# Fitting a minibinder to a DUF1643 protein

How do you grip a surface that mixes oily and charged groups? This site on a DUF1643 domain-containing protein, from unclassified Gammaproteobacteria, sets proline, leucine and aromatic rings beside a cluster of arginines. A binder has to cover the nonpolar parts without stranding the charges and backbone groups that would otherwise bond to water.

The target sequence: MEYQTQKARFSRCRKFRYTLERSWKTGNGTVLFVGLNPSTADHHEDDPTIRRCVRFARDWGFNKLIVANLFAYRATYPEELLNAQEPVGSQNDIWIQRSYRSAQLAVACWGNHGSHIDRSTHIRQQLPRLHYLKMNHSGQPAHPLFLRATATPLLWH

The starting design, a helical minibinder of 81 residues: MKISKKLRRALKAWFAKHNDSDDEAFIKLGAKLVNKAVEAKGLTDDQKVDLGVYLFEAGFPGMPEDAVEDLKKIVRKMIAA

In silico complex, binder last:
């Protein structure tokens, strides 16, 4: 896959990643995905979750993807995140809001751990037109990686 | 890294079923993770299966239960191979 732009915004200490951006030639407009937290594995190449979000964004006709997260703390496994002190990151809410304002569609996909420190509730209050692809039984929006390629965004009321 | 024909076929079917995808990058990463678990020294077969699931969750987060169970079968087949 050939991108026009590839961008990521890290904290100075690099323990936090606030946003990841990808753009390409075809399509129009920006979609925002809000996940749980960034992985530490191979962050300069698209991991499987990012590749999946790009596929959704392309199929829906967008030319730009922004990925943000409830927690900016870089961790591979949920237990690392749940045990981290201050996992949100000091600039994370600012970047989420900035990304949301620039996007024509915003999709939540953070999974069941989104309830940690009431983050899902807080972000839902700040983003009035948030969407999801699938709602888990817990009431949290599913991760995108194991959803059908034909999944479409639904407004989260 | 060389991916056995047996492992490639199994992962292709697994990703098609659970991820609705034929992305070669997923197959390559998945094969690397299965091989790492199978080739681990000092572990029982059950421990290698658990390691395989643990490593896969890092690379492919959010596996539903049926995907985890199918993955365990793949790891066991590769231990026996």
């Amino acid at each position: 896959m050939e991108y026009q732009t590839q961008k990521a915004r890290f904290s100075r200490c690099r323990k936090f990643r606030y946003t990841l951006e990808r753009s390409w030639k075809t399509g129009n407009g920006t979609v925002l995905f809000v996940g749980l937290n960034p992985s530490t594995a191979d962050h300069h190449e698209d991991d499987p979750t990012i590749r999946r979000c790009v596929r959704f964004a392309r199929d829906w006709g967008f030319n730009k993807l922004i990925v943000a997260n409830l927690f900016a703390y870089r961790a591979t496994y949920p237990e690392e995140l749940l045990n981290a002190q201050e996992p949100v990151g000091s600039q994370n809410d600012i970047w989420i809001q900035r990304s949301y304002r620039s996007a024509q569609l915003a999709v939540a996909c953070w999974g069941n751990h989104g309830s940690h420190i009431d983050r899902s509730t807080h972000i839902r209050q700040q983003l009035p037109r948030l969407h999801y692809l699938k709602m888990n039984h817990s009431g949290q929006p599913a991760h995108p990686l194991f959803l059908r390629a034909t999944a479409t965004p639904l407004l989260w009321h | 890294m060389k991916i056995s024909k047996k492992l490639r076929r199994a992962l292709k079917a697994w990703f098609a079923k659970h991820n609705d995808s034929d992305d070669e990058a997923f197959i390559k990463l998945g094969a690397k993770l299965v091989n790492k678990a199978v080739e681990a020294k000092g572990l029982t077969d059950d421990q290698k299966v658990d390691l395989g699931v643990y490593l896969f969750e890092a690379g492919f987060p959010g596996m539903p239960e049926d995907a985890v169970e199918d993955l365990k079968k793949i790891v066991r087949k590769m231990i026996a191979a």

All the structures and binding outcomes here come from computation rather than measurement. Each variant makes one substitution in the binder and is compared with the incumbent, the best design up to that point.

## Helices 2 and 3 against P48 and Y77

The binder's L29, in helix 2, rests against target P48. Should we keep or toss L29T? Toss it: predicted binding is far worse. Threonine makes no lasting contact with the target, and binder A25 loses touch with target R51. A short, partly polar side chain probably cannot cover the proline ring as leucine does.

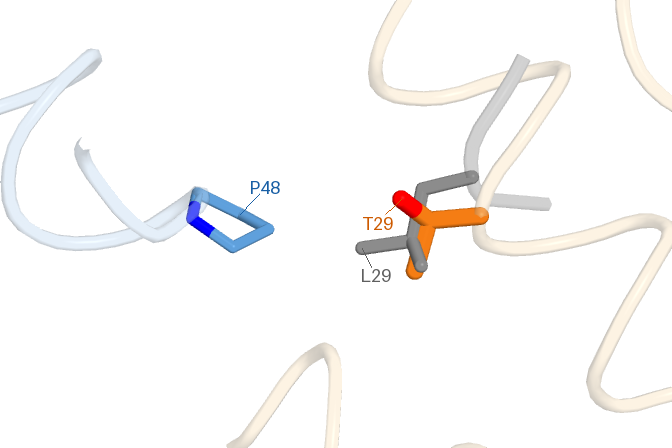
L29T beside target P48, with the old side chain in gray, the new one in orange and target residues in blue, as in all the close-ups. Dashes in these pictures mark polar contacts in a single prediction; the description keeps to bonds found in a majority of the models.

In helix 3, binder A58 packs against target Y77. Is the A58I variant worse at binding than the incumbent? Yes, it is predicted to be worse. Isoleucine still meets Y77, but the backbone hydrogen bond from binder Y54 to that residue disappears amid other small shifts. The branched side chain may be too bulky for a spot where a methyl group already reaches.

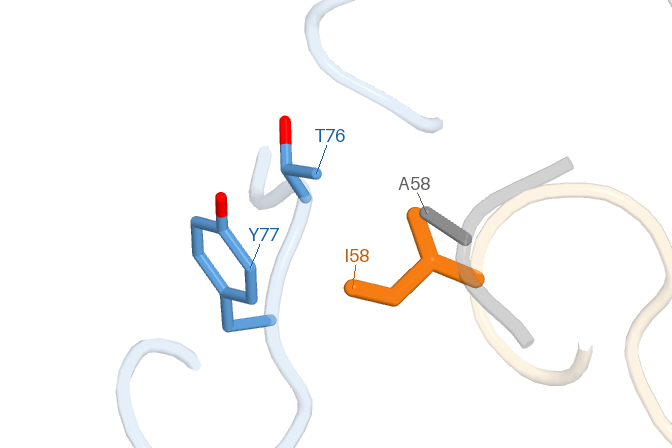
A58I with target T76 and Y77.

One turn away, binder Y54 lies against target Y77 and makes that backbone hydrogen bond. Does Y54H affect binding? It doesn't appear to in the prediction, so the starting design remains the incumbent. Histidine preserves both interactions and adds another hydrogen bond to Y77. Either ring seems adequate, and the extra bond may merely replace one to water.

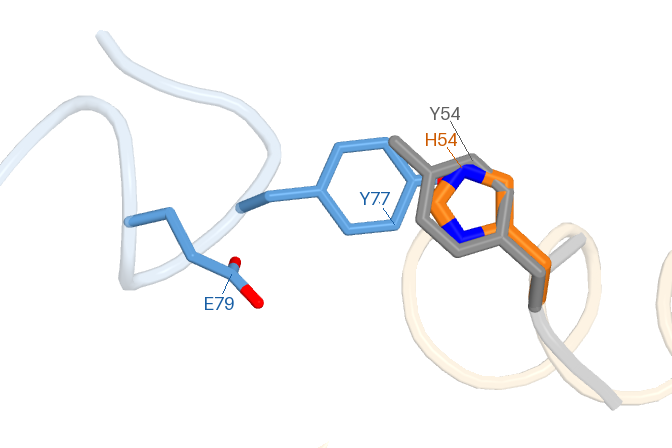
Y54H with target Y77 and E79.

## Helix 1 and the loop that follows

W14, in the binder's first helix, is one of several residues gathered around target F146. Is W14F harmful or helpful to the complex? Helpful, by the prediction, and this variant becomes the incumbent. Phenylalanine packs on the same target ring, while binder Y54 trades its backbone bond with target Y77 for a hydrogen bond to target E79. A single ring may fit among its neighbors more comfortably than tryptophan's fused pair.

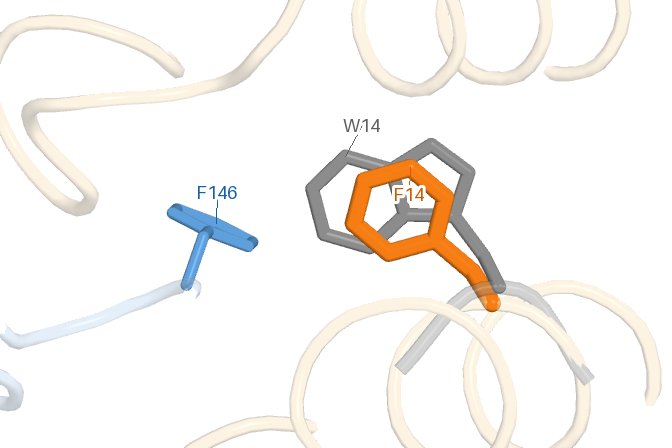
W14F next to target F146.

In the loop after helix 1, binder D20 makes a backbone hydrogen bond to target R55 and bonds to the backbone of target A149. Is D20Y one to keep or toss? Toss; modelled binding falls sharply. The variant cannot be placed on the target with confidence, so any explanation is tentative. A small, negatively charged side chain plausibly suits this arginine-rich edge much better than a large neutral ring.

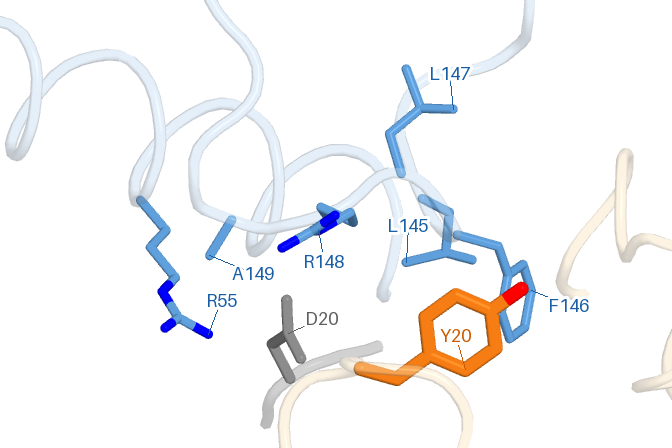
D20Y laid onto the earlier design's pose, with target R55 and L145 through A149.

## The inward faces of helices 2 and 3

Binder F26, in helix 2, spans target P48, R51 and L145. Does the F26W variant bind less well than the incumbent? Yes, it is expected to. Tryptophan keeps P48 and L145 but touches R52 in place of R51, and binder D20 loses its backbone bond to target R55. The larger ring probably nudges the surrounding interface out of its preferred fit.

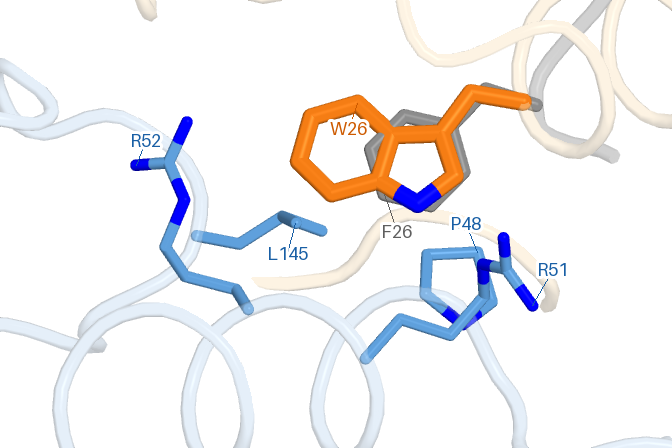
F26W among target P48, R51, R52 and L145.

At the end of helix 3, binder G59 only grazes target P48. Does G59Y change how well the binder holds on? Apparently not: computed binding is about the same, and the incumbent stays. Tyrosine finds a new contact with target T76. There is evidently room for a ring, though the added packing may be too peripheral to count for much.

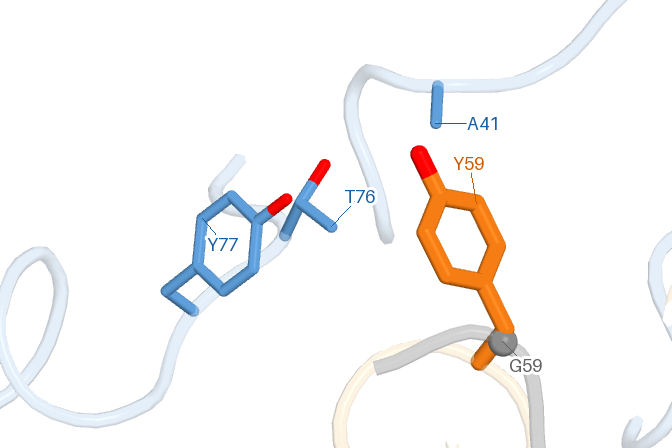
G59Y with target A41, T76 and Y77.

Back in helix 2, the incumbent's F26 lies across target P48, R51 and L145. Does F26L hurt or help? Neither; it is predicted to be roughly neutral and is not carried forward. Leucine retains only the P48 contact. That suggests nonpolar cover for the proline matters more here than an aromatic ring or the reach to the other two residues.

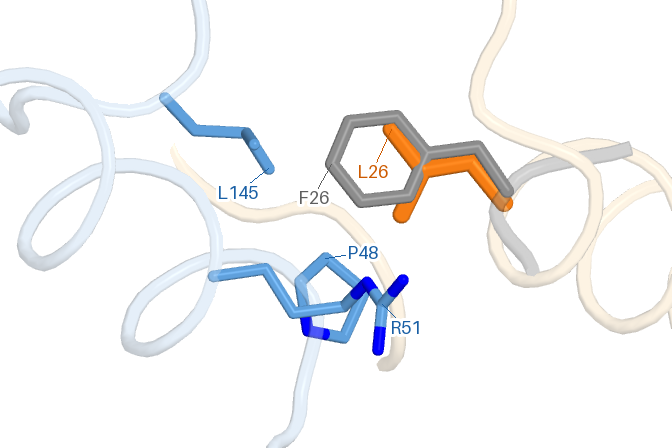
F26L with target P48, R51 and L145.

## Around the target's L145 and F146

Binder F60, in the loop after helix 3, touches target P48, L145 and F146 at once. Keep F60T or toss it? Toss, since predicted binding is much weaker. No reliable arrangement of the complex emerges. Phenylalanine bridges two nonpolar parts of the target, and the much smaller threonine likely leaves a gap between them.

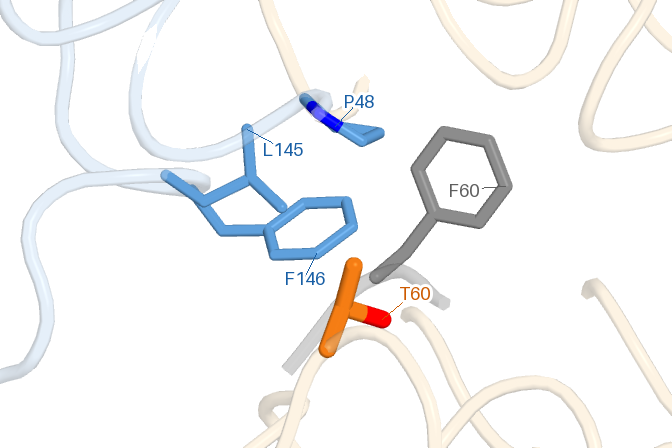
F60T laid onto the earlier design's pose, with target P48, L145 and F146.

The binder's loop residue N19 makes a backbone hydrogen bond to target R52 and also bonds to the backbone of target L145. Is N19F a worse binder than the incumbent? Yes, far worse in the model. Phenylalanine keeps the R52 bond and packs on L145 and F146, but the hydrogen bond to L145 is gone, and binder F14 and H18 lose contact with F146. The ring seems to give up a specific polar interaction while displacing its own neighbors.

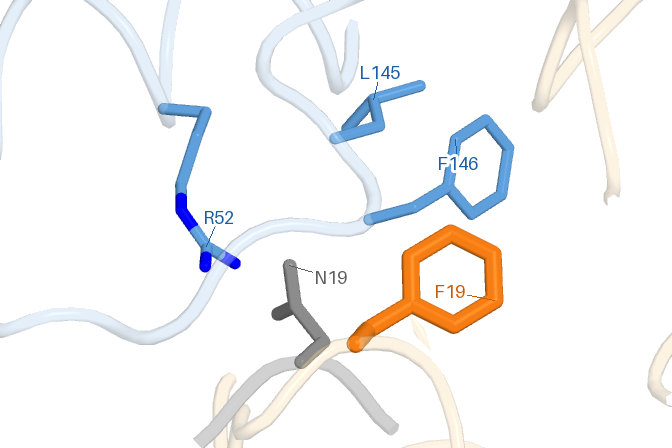
N19F with target R52, L145 and F146.

Among the residues binder F26 touches, target P48 and L145 are nonpolar and R51 is positively charged. Does F26D make a difference to binding? It seems to: predicted binding weakens greatly. The binder adopts a different pose, in which the aspartate forms a salt bridge with target R148. Burying a charge against proline and leucine is presumably too costly, and the new ion pair does not make up for it.

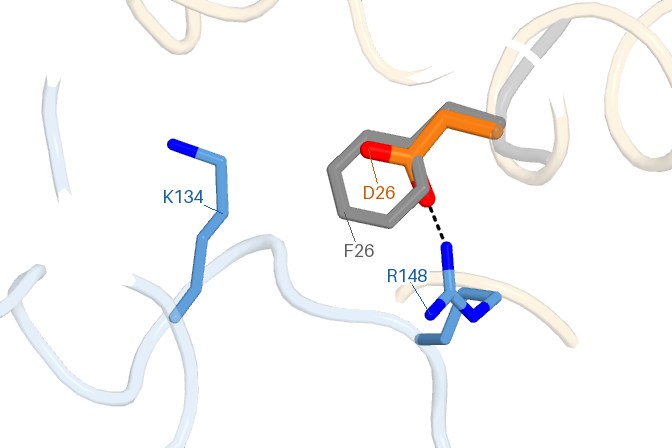
F26D with target K134 and R148, the old binder laid onto the new pose.

## The loop after helix 3

Binder P61 sits against target H143. Is P61L harmful or helpful? The prediction says very harmful. With no trustworthy pose, there are no new contacts to examine. Proline restricts the backbone, so it may be shaping the loop that presents binder F60, M63 and P64 to the target, a job leucine's nonpolar bulk cannot do.

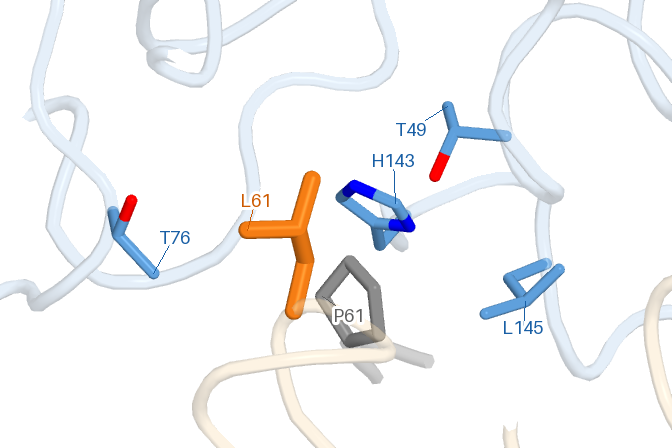
P61L with target T49, T76, H143 and L145.

Next door, binder G62 just brushes target H143 and F146. Is G62L a keep or a toss? Either would do, as computed binding hardly changes, and the incumbent stays. Leucine packs on H143 and binder P61 reaches target L145, while hydrogen bonds to target R55 and E79 are lost. The gains and losses may simply cancel.

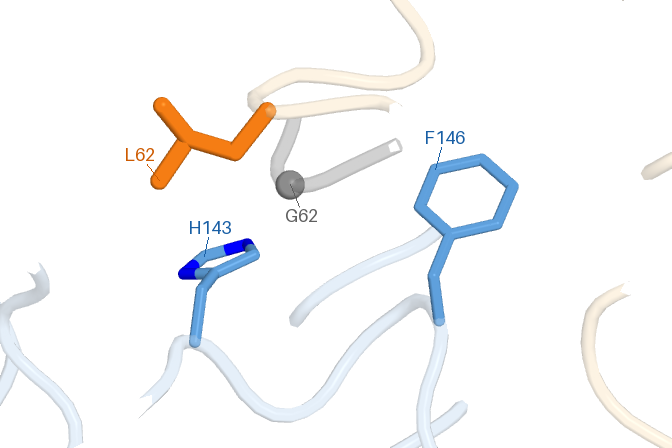
G62L with target H143 and F146.

In the same loop, binder F60 links target P48 to L145 and F146. Does the F60V variant fall short of the incumbent? Yes, it is predicted to bind far less well. Like threonine, valine yields no dependable pose. The two have similar shapes, but valine is wholly nonpolar, so the likely problem in both is losing the size and reach of the ring.

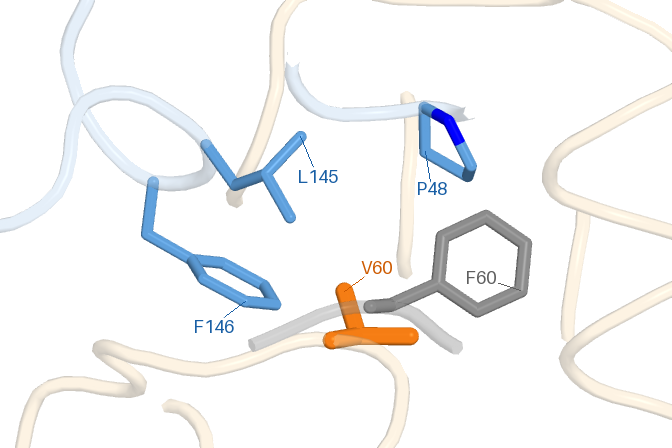
F60V with target P48, L145 and F146.

## Side chains facing P48 and F146

The incumbent's L29 has a single target partner, P48. Does L29M affect binding? It doesn't appear to in the model, so leucine stays. Methionine maintains the contact with the proline. Set beside the threonine result, this suggests that the position wants a reasonably long nonpolar side chain and is flexible about its exact shape.

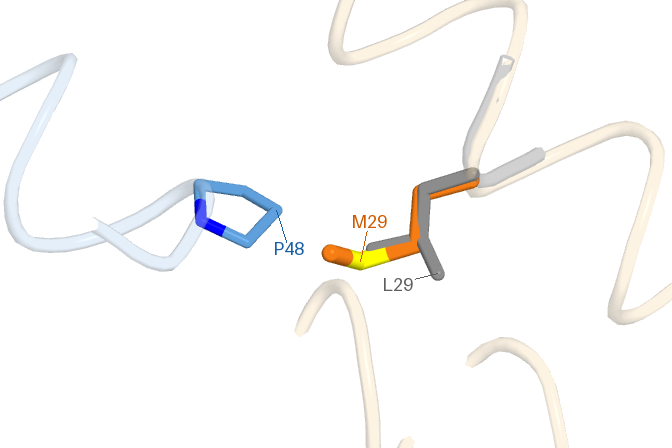
L29M beside target P48.

In helix 1, binder F14 packs against target F146. Is F14Y harmful or helpful to the complex? It is predicted to help, and this variant takes over as the incumbent. Tyrosine keeps the ring contact, binder N19 and A67 join the packing around F146, and binder H18 gains a backbone hydrogen bond to target R148. The hydroxyl has no evident bonding partner on the target, so it may act indirectly by settling the end of helix 1 into place.

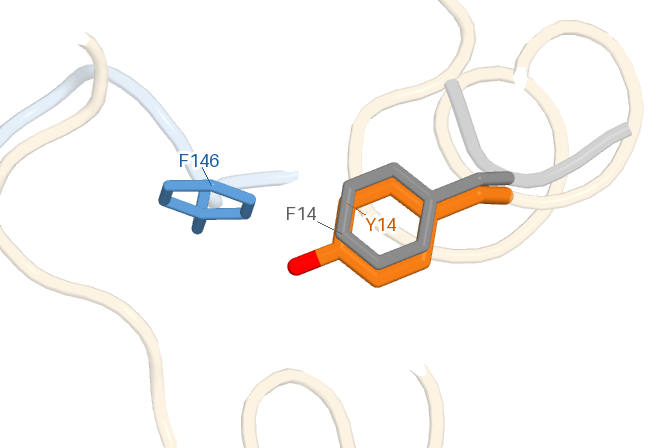
F14Y next to target F146.

Binder N19 now packs on target F146, alongside its hydrogen bonds to target R52 and the L145 backbone. Should N19V be kept or tossed? Tossed; expected binding worsens. Valine retains the R52 and F146 contacts but cannot bond to L145. Binder K17 and H18 also lose their backbone bonds to target R148, and binder D20 loses its salt bridge there. Together with N19F, this points to asparagine's amide as an anchor for the loop.

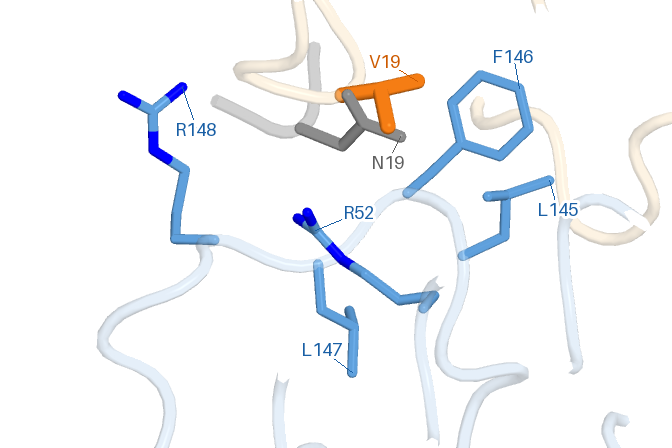
N19V with target R52 and L145 through R148.

In helix 2, binder L29 still covers target P48. Is the L29D variant worse at binding than the incumbent? Yes, the predicted loss is large. Aspartate finds no stable target partner, and the interface rearranges: binder Y14 and H18 leave target F146, while binder F15, F26 and F56 meet it instead. As with threonine, a short polar side chain seems a poor match for the proline, and a charge may disturb the binder's own packing too.

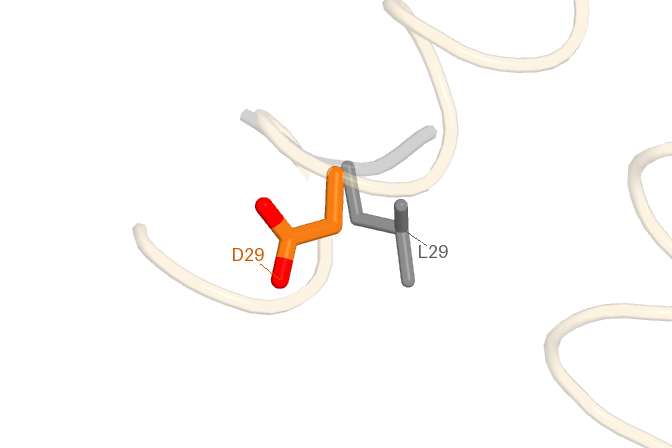
L29D with the old binder laid onto the new pose, where no target residue lies close enough to be drawn.

## The complex as a whole

The best design overall carries tyrosine at position 14, reached through W14F and then F14Y. Although that is its only difference from the start, it is predicted to bind far better, with a confidently modelled interface.

Its sequence: MKISKKLRRALKAYFAKHNDSDDEAFIKLGAKLVNKAVEAKGLTDDQKVDLGVYLFEAGFPGMPEDAVEDLKKIVRKMIAA

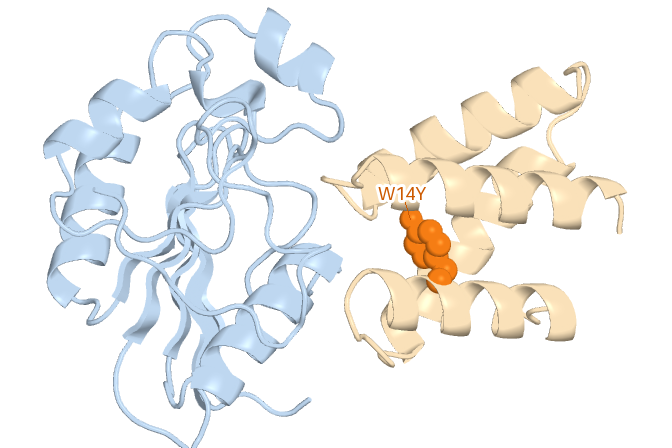
The whole final complex, with the target in pale blue, the binder in pale orange and the side chain that differs from the start as orange spheres.

## What this target wants

The predictions favor close nonpolar packing over target P48, L145 and F146. Binder position 60 touches all three and does well with phenylalanine, while small branched replacements fare badly. The neighboring P61 is worth preserving. At position 14, facing target F146, tyrosine is preferred to phenylalanine, and phenylalanine to tryptophan.

Over target P48, the predictions favor phenylalanine or leucine at binder position 26, and leucine or methionine at 29. Avoid aspartate at either, tryptophan at 26 and threonine at 29.

Along the polar edge, they favor binder N19 for its hydrogen bond to the target's L145 backbone, and binder D20 for its bonds to target R148 and A149. Avoid trading these compact polar side chains for nonpolar or aromatic ones.

Binder positions 54, 59 and 62 each tolerate the substitution tried, with no predicted gain from the extra contacts, while position 58 prefers alanine to isoleucine. Overall, the predictions reward a well-fitted ring beside target F146, a covered P48 and intact hydrogen bonds around them.